# Substitutions in an antibody Fv against a DUF427 domain-containing protein

Target, a DUF427 domain-containing protein: MNTPAHEHPIQIKTHSGRVDVHYDGELIASTQDALVLQEANYPPVFYIPERDTRPGYFVRSPHHTFCPFKGEASYYNLVHEGRVSENAAWTYEAPKASVAMIRGHIAFYPEQVRIHAED

Starting Fv, numbered sequentially along each chain: VH: EVQLVESGGGLVQPGGSLRLSCAASGFSILLYNIHWVRQAPGKGLEWVASITVLLGDTYYADSVKGRFTISADTSKNTAYLQMNSLRAEDTAVYYCARFAYKPPFHQLTYWGQGTLVTVSS VL: DIQMTQSPSSLSASVGDRVTITCRASQSINSFLAWYQQKPGKAPKLLIYSASSLQSGVPSRFSGSRSGTDFTLTISSLQPEDFATYYCQQYLSPPLTFGQGTKVEIK

Co-folded model of the target and the binder:
Amino acid sequence: MNTPAHEHPIQIKTHSGRVDVHYDGELIASTQDALVLQEANYPPVFYIPERDTRPGYFVRSPHHTFCPFKGEASYYNLVHEGRVSENAAWTYEAPKASVAMIRGHIAFYPEQVRIHAED
Amino acid sequence: EVQLVESGGGLVQPGGSLRLSCAASGFSILLYNIHWVRQAPGKGLEWVASITVLLGDTYYADSVKGRFTISADTSKNTAYLQMNSLRAEDTAVYYCARFAYKPPFHQLTYWGQGTLVTVSS
Amino acid sequence: DIQMTQSPSSLSASVGDRVTITCRASQSINSFLAWYQQKPGKAPKLLIYSASSLQSGVPSRFSGSRSGTDFTLTISSLQPEDFATYYCQQYLSPPLTFGQGTKVEIK
Repeated sequence: MNTPAHEHPIQIKTHSGRVDVHYDGELIASTQDALVLQEANYPPVFYIPERDTRPGYFVRSPHHTFCPFKGEASYYNLVHEGRVSENAAWTYEAPKASVAMIRGHIAFYPEQVRIHAED
Repeated sequence: EVQLVESGGGLVQPGGSLRLSCAASGFSILLYNIHWVRQAPGKGLEWVASITVLLGDTYYADSVKGRFTISADTSKNTAYLQMNSLRAEDTAVYYCARFAYKPPFHQLTYWGQGTLVTVSS
Repeated sequence: DIQMTQSPSSLSASVGDRVTITCRASQSINSFLAWYQQKPGKAPKLLIYSASSLQSGVPSRFSGSRSGTDFTLTISSLQPEDFATYYCQQYLSPPLTFGQGTKVEIK
């Protein structure tokens, strides 16, 4: 079932500058070490080191998805003062070798958070 | 509400220039790819150009390479198509679009209403 | 460049008919294929993404399938509002080429 890499290109680059993520007005992540993942012609996605996320806003979801190219994604709900956004963030705990760099990083649905990036 | 609004179309002579704008609201263009697609009268859709706004990478159809430049200004949440050395075959309705073909991008594909560019003497 | 060969270029059908439109990619695009509907004077509307996934809000009479580099859009029971032009598009890599279009007309 695997497509050759040139038929499903994935590139990962480091982002130069600060990336901040806000949820419901709260700063929930801030990093100088974000990765940017570009998959095929999809919009690029920030991957934020888990160590740079703030605890208390992330609740593990039972939801999982599988990508043949990245592996199994685990999801978080985002929560703040009674507001819940289901499956608003994801992570690959055991990513496939070709994208091993995203291990230990969290990505966010861009419509569920506010992302500000310096460059 | 997500919207894309094109502007800057009009009548121009061959060899002339126009700059199209695609003003976005309801989302940040930084996090998306922006595309220009054109449709000549009575013809099909033709992809023209794309930009990965975050990365600044640009892509062009062969028919417009060297003549058209796509760009974006995140402070204005607007993408642009600079069209130089216009030819009669560039006559078309020009759409800007945001494509999102996979979760997490379920607010998915939006097209503007289009702006007409007519290249004629 | 990846060429998308769409057929037929037009067809006539009656309300209730099963309609099938095909696209062939000149090389593998995996499932990076979208189907659009366009009515006169309007911007295109996404129907199907990832070859077979139905866009939210699109009626279930629309479906997409893939066999290798051959892709099919099916309308199981044509409705009056389905008379339009349909386009496939590959989006694996630029150029993001469209098929030539299929005009579906009332018989």

All structures and binding changes here are computational predictions, not measurements.

## Step 1: Heavy-chain N33V

Heavy-chain Asn33, in CDR-H1, hydrogen-bonds to the backbone of target Asn41. Engineered into the starting design, N33V is predicted to loosen binding greatly. No reliable pose emerges, but valine's inability to form that bond is a plausible cause. The starting design remains the current lead.

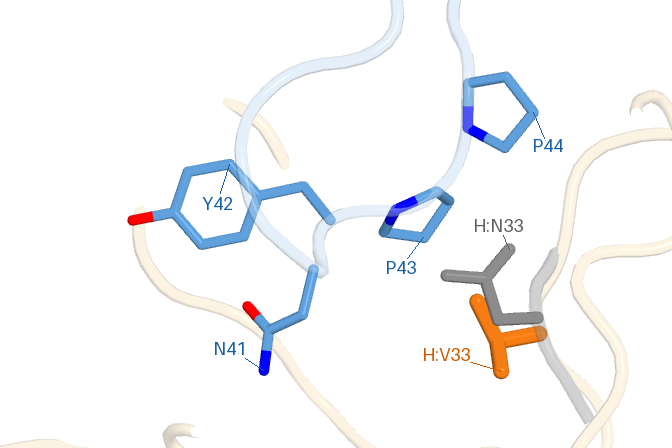
Heavy-chain N33V, old side chain gray and new orange, with target Asn41, Tyr42, Pro43 and Pro44 in blue. Dashes in these pictures mark polar contacts in a single prediction; the text goes by what most predictions agree on, which may be fewer bonds.

## Step 2: Heavy-chain T52S and light-chain F32R

Heavy-chain Thr52 (CDR-H2) grazes target Gln38, while light-chain Phe32 (CDR-L1) rests against target His8, Ala40 and Tyr42. The model estimates that the pair sharply diminishes binding, and it cannot place the binder reliably. Trading a packed ring for a charge may be costly, though neither substitution is tested alone.

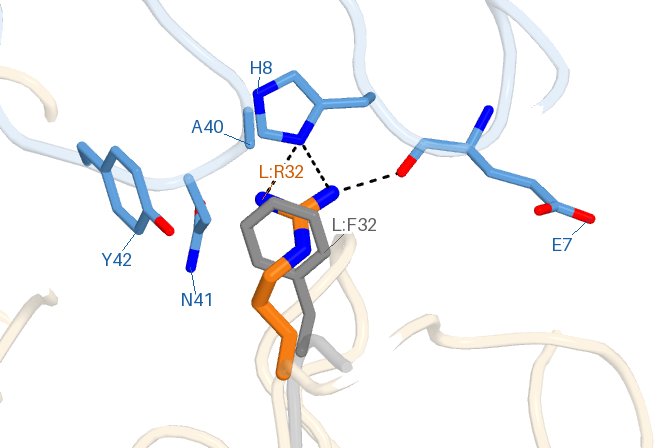
Light-chain F32R with target His8, Ala40 and Tyr42.

## Step 3: Light-chain N30Y

Light-chain Asn30, in CDR-L1, hydrogen-bonds to target Thr3. The predicted binding outlook for N30Y is positive, and it joins the current lead.

The pose shifts, setting the new ring against target Pro68 and Phe69, a nonpolar patch that probably suits it. Target Tyr42 now meets heavy-chain Asn33 and Phe99 instead of heavy-chain Tyr101 and Lys102.

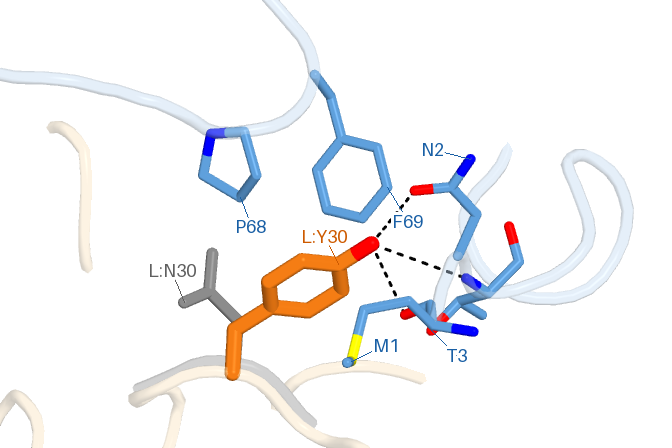
Light-chain N30Y with target Thr3, Pro68 and Phe69, the old binder overlaid on the new pose.

## Step 4: Heavy-chain N33M and Y101I

Besides its hydrogen bond, heavy-chain Asn33 touches target Tyr42 and Pro43. Heavy-chain Tyr101 (CDR-H3) lies against target Pro43, Val45, Tyr109 and Pro110. The binder with both substitutions is predicted to badly underperform the current lead.

In a shifted pose, methionine touches target Asn41 and Tyr42 without the bond, and isoleucine reaches only Tyr42. Either loss could contribute.

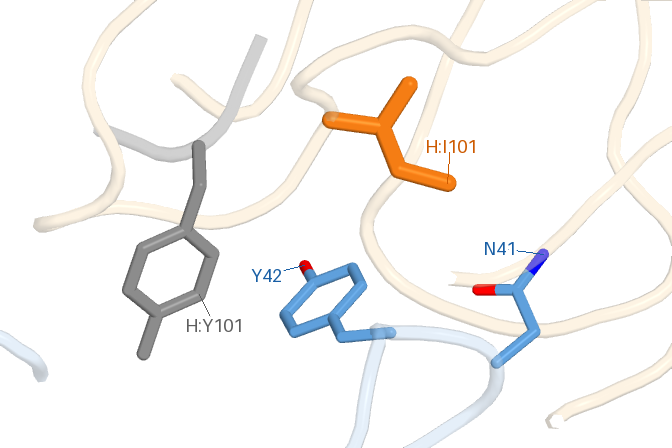
Heavy-chain Y101I with target Asn41 and Tyr42, the old binder overlaid on the new pose.

## Step 5: Heavy-chain Y101F

Y101F removes only the hydroxyl from that same well-packed tyrosine. Computed binding deteriorates versus the current lead. The phenylalanine keeps no stable target contact, and heavy-chain Tyr32 loses its hydrogen bond to target Glu111. The hydroxyl may help position the ring, although it shows no bond to the target itself.

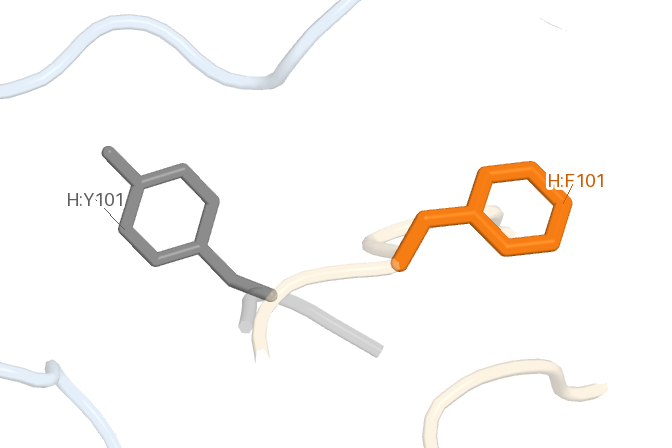
Heavy-chain Y101F, the old binder overlaid on the new pose.

## Step 6: Light-chain F32L and Y91F

Light-chain Phe32 contacts target Tyr42, Pro68 and Phe69. Light-chain Tyr91 (CDR-L3) also touches Tyr42 and hydrogen-bonds to it through its own backbone. Built into the current lead, the pair is expected to loosen binding greatly.

The pose moves: leucine only brushes target His8 and Tyr42, and the new phenylalanine meets target Asn41. A weakened hold on Tyr42 is a likely cause.

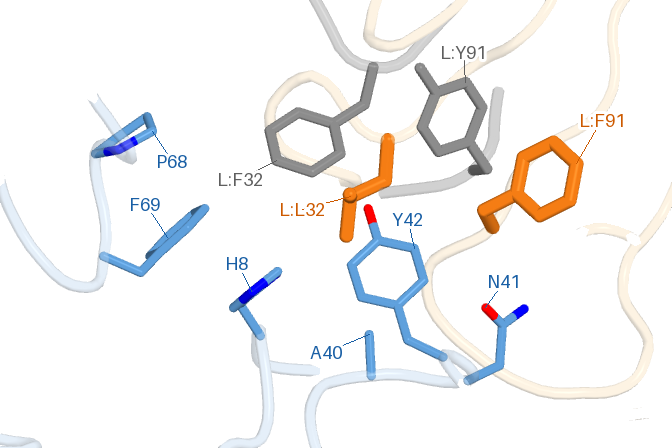
Light-chain F32L and Y91F with target Asn41, Tyr42, Pro68 and Phe69.

## Step 7: Heavy-chain A100D

Heavy-chain Ala100, in CDR-H3, has no consistent target contact. The model estimates that A100D boosts binding, and it is carried forward.

Heavy-chain Pro104 gains contact with target Phe66. Yet the aspartate sits near the like-charged target Glu111, which loses its bond to heavy-chain Tyr32, so the contacts do not readily explain the gain.

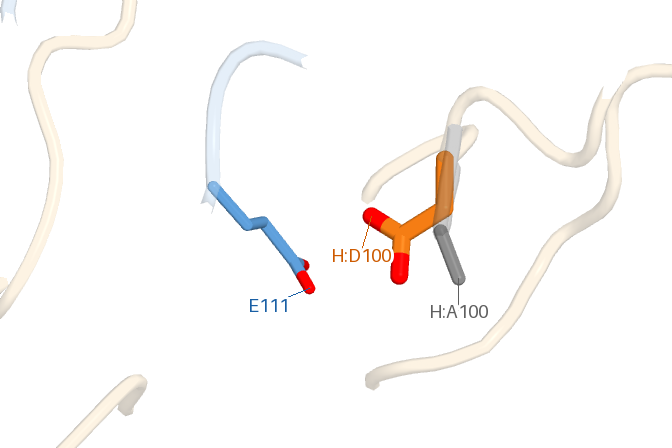
Heavy-chain A100D with target Glu111.

## Step 8: Light-chain I29G

Light-chain Ile29, in CDR-L1, makes no lasting target contact. The predicted outlook for I29G is strongly negative. Glycine makes none either, but light-chain Tyr30 loses target Pro68, and heavy-chain Pro104 loses target Phe66. Isoleucine probably braces its loop in a way flexible glycine cannot.

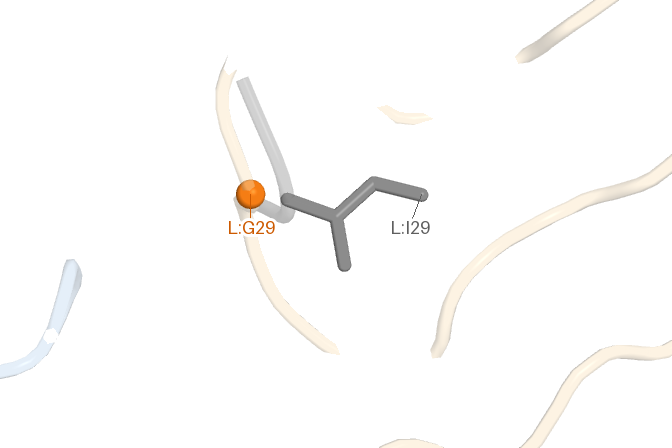
Light-chain I29G, the old binder overlaid on the new pose.

## Step 9: Heavy-chain L54T and P103D

Heavy-chain Leu54 (CDR-H2) covers target Val36, Pro44 and Phe46, while heavy-chain Pro103 (CDR-H3) meets target Tyr75, Trp90 and Tyr109. The binder with both substitutions is predicted to fall far short of the current lead.

The pose shifts, and threonine only skims target Pro43 and Pro44. Aspartate forms a salt bridge with target Lys70 and a hydrogen bond to Tyr92, but approaches the target's negative Glu39. These polar gains apparently cannot repay the lost nonpolar packing.

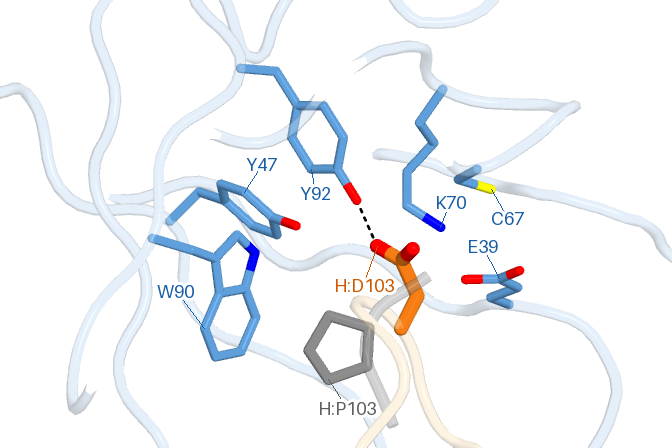
Heavy-chain P103D with target Glu39, Lys70 and Tyr92, the old binder overlaid on the new pose.

## Step 10: Light-chain S28E

Light-chain Ser28, in CDR-L1, has no stable target contact in the current lead. With S28E, computed binding holds steady, and the substitution is not kept. Glutamate bonds to target Thr3 through its own backbone, which needs no particular side chain.

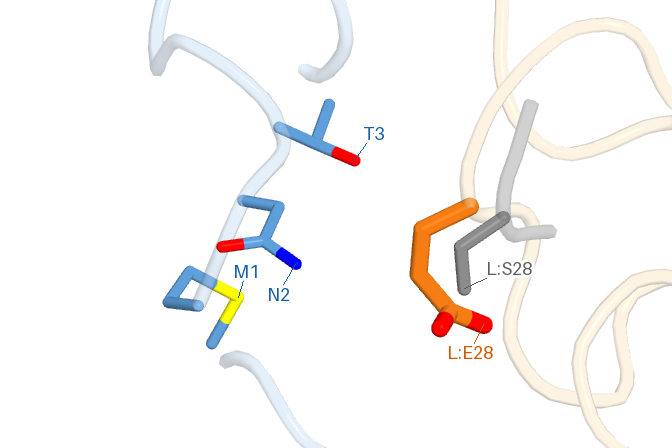
Light-chain S28E with target Met1, Asn2 and Thr3.

## Step 11: Heavy-chain F99N and Y101P

In CDR-H3, heavy-chain Phe99 touches target Tyr42 and Pro43, and heavy-chain Tyr101 touches target Val45, Trp90 and Tyr109. Engineered into the current lead, the pair is predicted to loosen binding severely.

Asparagine retains only target Pro43, and proline meets target Pro110. Removing both rings probably sacrifices packing, and proline may also reshape the loop.

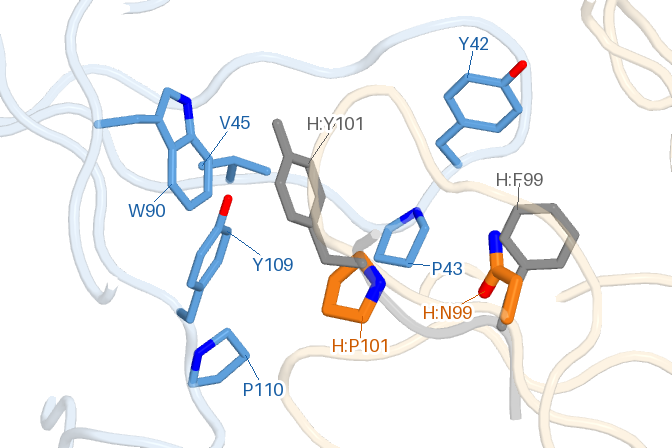
Heavy-chain F99N and Y101P with target Tyr42, Pro43, Tyr109 and Pro110.

## Step 12: Light-chain Y30S

Light-chain Tyr30 lies against target Met1, Pro68 and Phe69. The model estimates that Y30S diminishes binding. The pose shifts and serine hydrogen-bonds to target Thr3, as the original asparagine does. That polar contact seems worth less than the arrangement tyrosine supports.

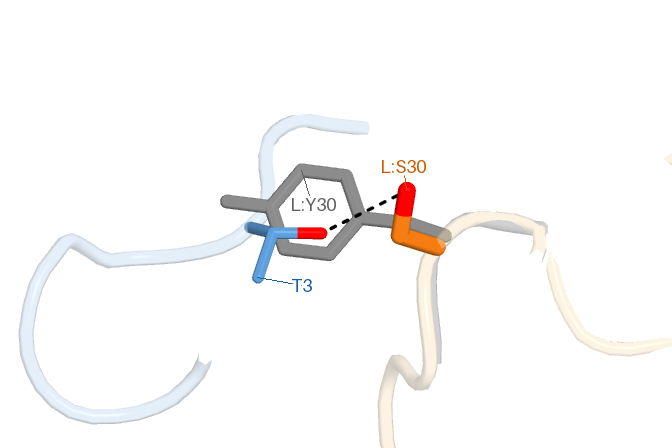
Light-chain Y30S with target Thr3, the old binder overlaid on the new pose.

## Step 13: Heavy-chain K102F and light-chain S93R

Heavy-chain Lys102 (CDR-H3) grazes target Tyr109. Light-chain Ser93 (CDR-L3) touches target Glu7 and bonds to its backbone. The pair's predicted outlook is neutral, leaving the current lead unchanged.

Phenylalanine spreads across target Pro43, Val45, Tyr109 and Pro110, but heavy-chain Phe99 and Tyr101 give up contacts nearby. Arginine touches Glu7 without the bond. Gains and losses may cancel.

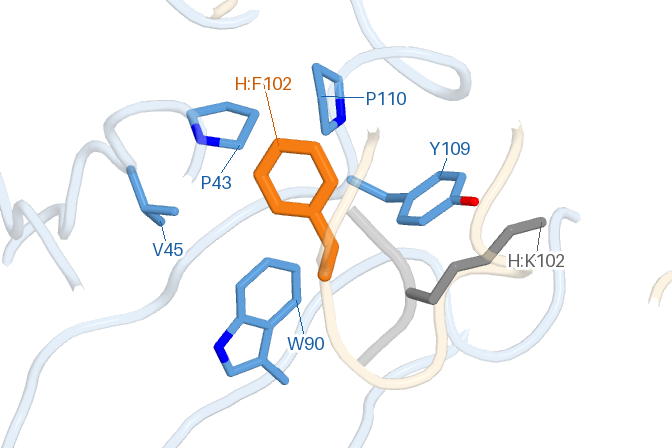
Heavy-chain K102F with target Pro43, Val45, Tyr109 and Pro110.

## Step 14: Heavy-chain T52L

Heavy-chain Thr52 now sits against target Gln38 and Pro44. The binder with T52L is predicted to underperform the current lead. Leucine keeps only Gln38, heavy-chain Ser50 loses its bond to target Asn41, and heavy-chain Leu55 leaves target Val36. The larger side chain may fit poorly here.

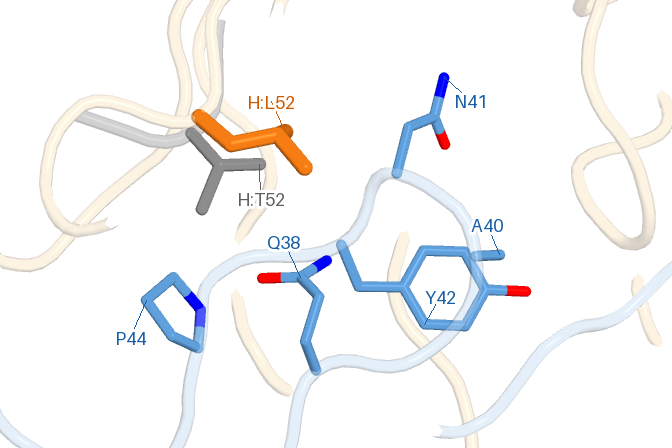
Heavy-chain T52L with target Gln38, Asn41 and Pro44.

## Step 15: Heavy-chain R98H and light-chain L96H

Heavy-chain Arg98 (CDR-H3) forms a salt bridge with target Glu111, and light-chain Leu96 (CDR-L3) brushes target Asn41. With both substitutions, computed binding deteriorates.

Light-chain His96 hydrogen-bonds to Asn41, but heavy-chain His98 holds no steady contact. Histidine is shorter than arginine and mostly uncharged, and the lost bridge may outweigh the new bond.

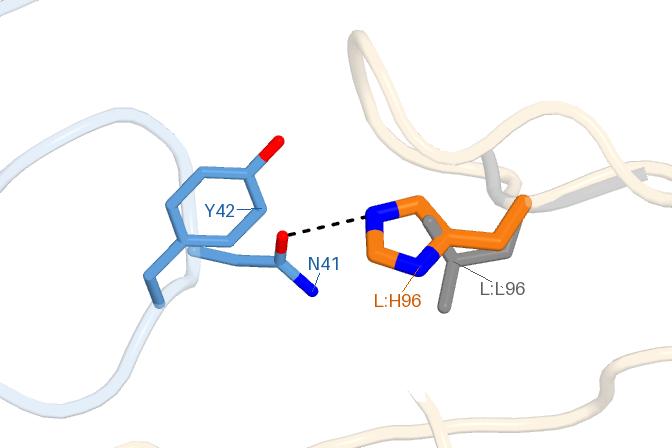
Light-chain L96H with target Asn41 and Tyr42.

## Step 16: Heavy-chain K102Q and H106R

In CDR-H3, heavy-chain Lys102 lightly touches target Tyr109, and heavy-chain His106 rests on target Tyr42. Built into the current lead, the pair is predicted to tighten binding, and both are kept.

Glutamine packs against Tyr109, and the new arginine takes over the salt bridge to target Glu111 from heavy-chain Arg98. Better packing or a better-placed charge could be responsible.

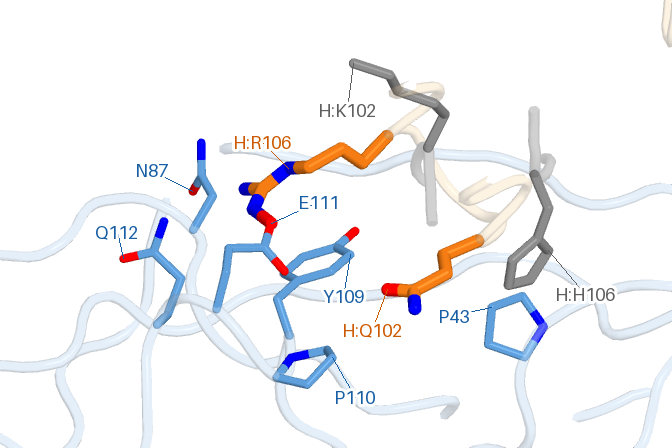
Heavy-chain K102Q and H106R with target Tyr109 and Glu111, the old binder overlaid on the new pose.

## Step 17: Heavy-chain Q102G and light-chain Y30V

Heavy-chain Gln102 contacts target Tyr109, and light-chain Tyr30 contacts target Pro68 and Phe69. The model estimates that the pair boosts binding, and both enter the current lead.

Glycine only grazes target Tyr42, and valine has no stable contact. However, heavy-chain Pro103 gains target Phe66 and Cys67, and heavy-chain Leu31 gains target Pro110. Glycine may let CDR-H3 settle differently, but the two effects cannot be separated.

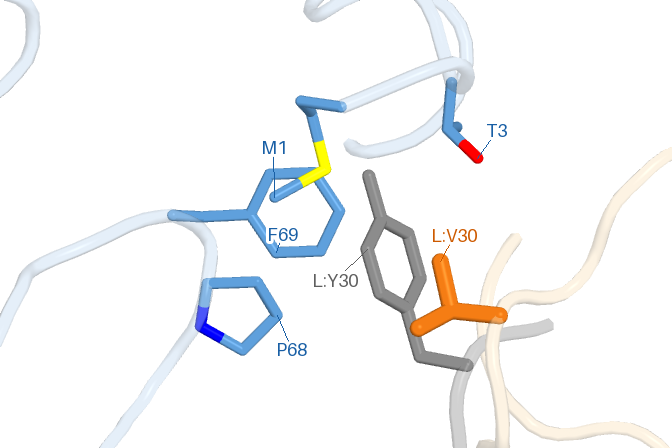
Light-chain Y30V with target Met1, Thr3, Pro68 and Phe69.

## The final design and what the target wants

The best design carries heavy-chain A100D, K102G and H106R and light-chain N30V. It is predicted to bind far better than the start, with a confidently modelled interface.

Final sequence: VH: EVQLVESGGGLVQPGGSLRLSCAASGFSILLYNIHWVRQAPGKGLEWVASITVLLGDTYYADSVKGRFTISADTSKNTAYLQMNSLRAEDTAVYYCARFDYGPPFRQLTYWGQGTLVTVSS VL: DIQMTQSPSSLSASVGDRVTITCRASQSIVSFLAWYQQKPGKAPKLLIYSASSLQSGVPSRFSGSRSGTDFTLTISSLQPEDFATYYCQQYLSPPLTFGQGTKVEIK

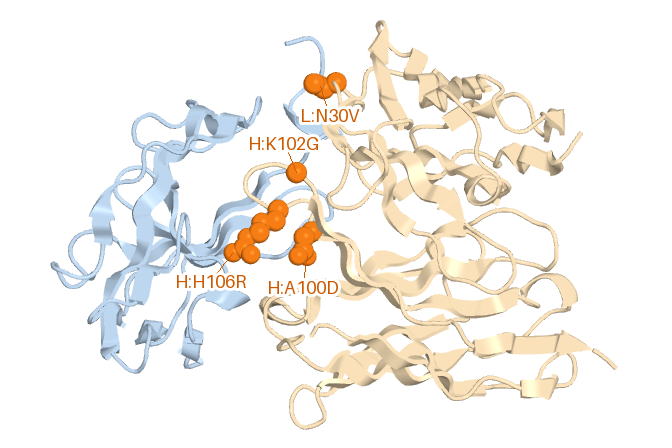
The final complex, target pale blue and binder pale orange, with side chains that differ from the start as orange spheres.

The predictions favor a binder that surrounds target Asn41 and Tyr42. Heavy-chain Asn33 supplies an amide for their backbone, while rings at heavy-chain Tyr101 and Phe105 and light-chain Phe32 and Tyr91 gather around Tyr42.

Around this center, they favor nonpolar heavy-chain Leu54 on target Val36, Pro44 and Phe46, compact Thr52 in the same binder loop, and heavy-chain Pro103 and Pro104 against target Phe66 and Trp90. An arginine, here heavy-chain Arg106, should reach target Glu111. Heavy-chain Asp100 helps for unclear reasons. At light-chain position 30, tyrosine is preferred to asparagine or serine, yet valine does well when paired with heavy-chain Gly102.

The predictions argue against a nonpolar residue at heavy-chain 33, leucine at heavy-chain 52, even phenylalanine at heavy-chain 101, and glycine at light-chain 29. Replacing light-chain Phe32 or making heavy-chain Leu54 and Pro103 polar also looks unfavorable, though that evidence comes only from paired substitutions.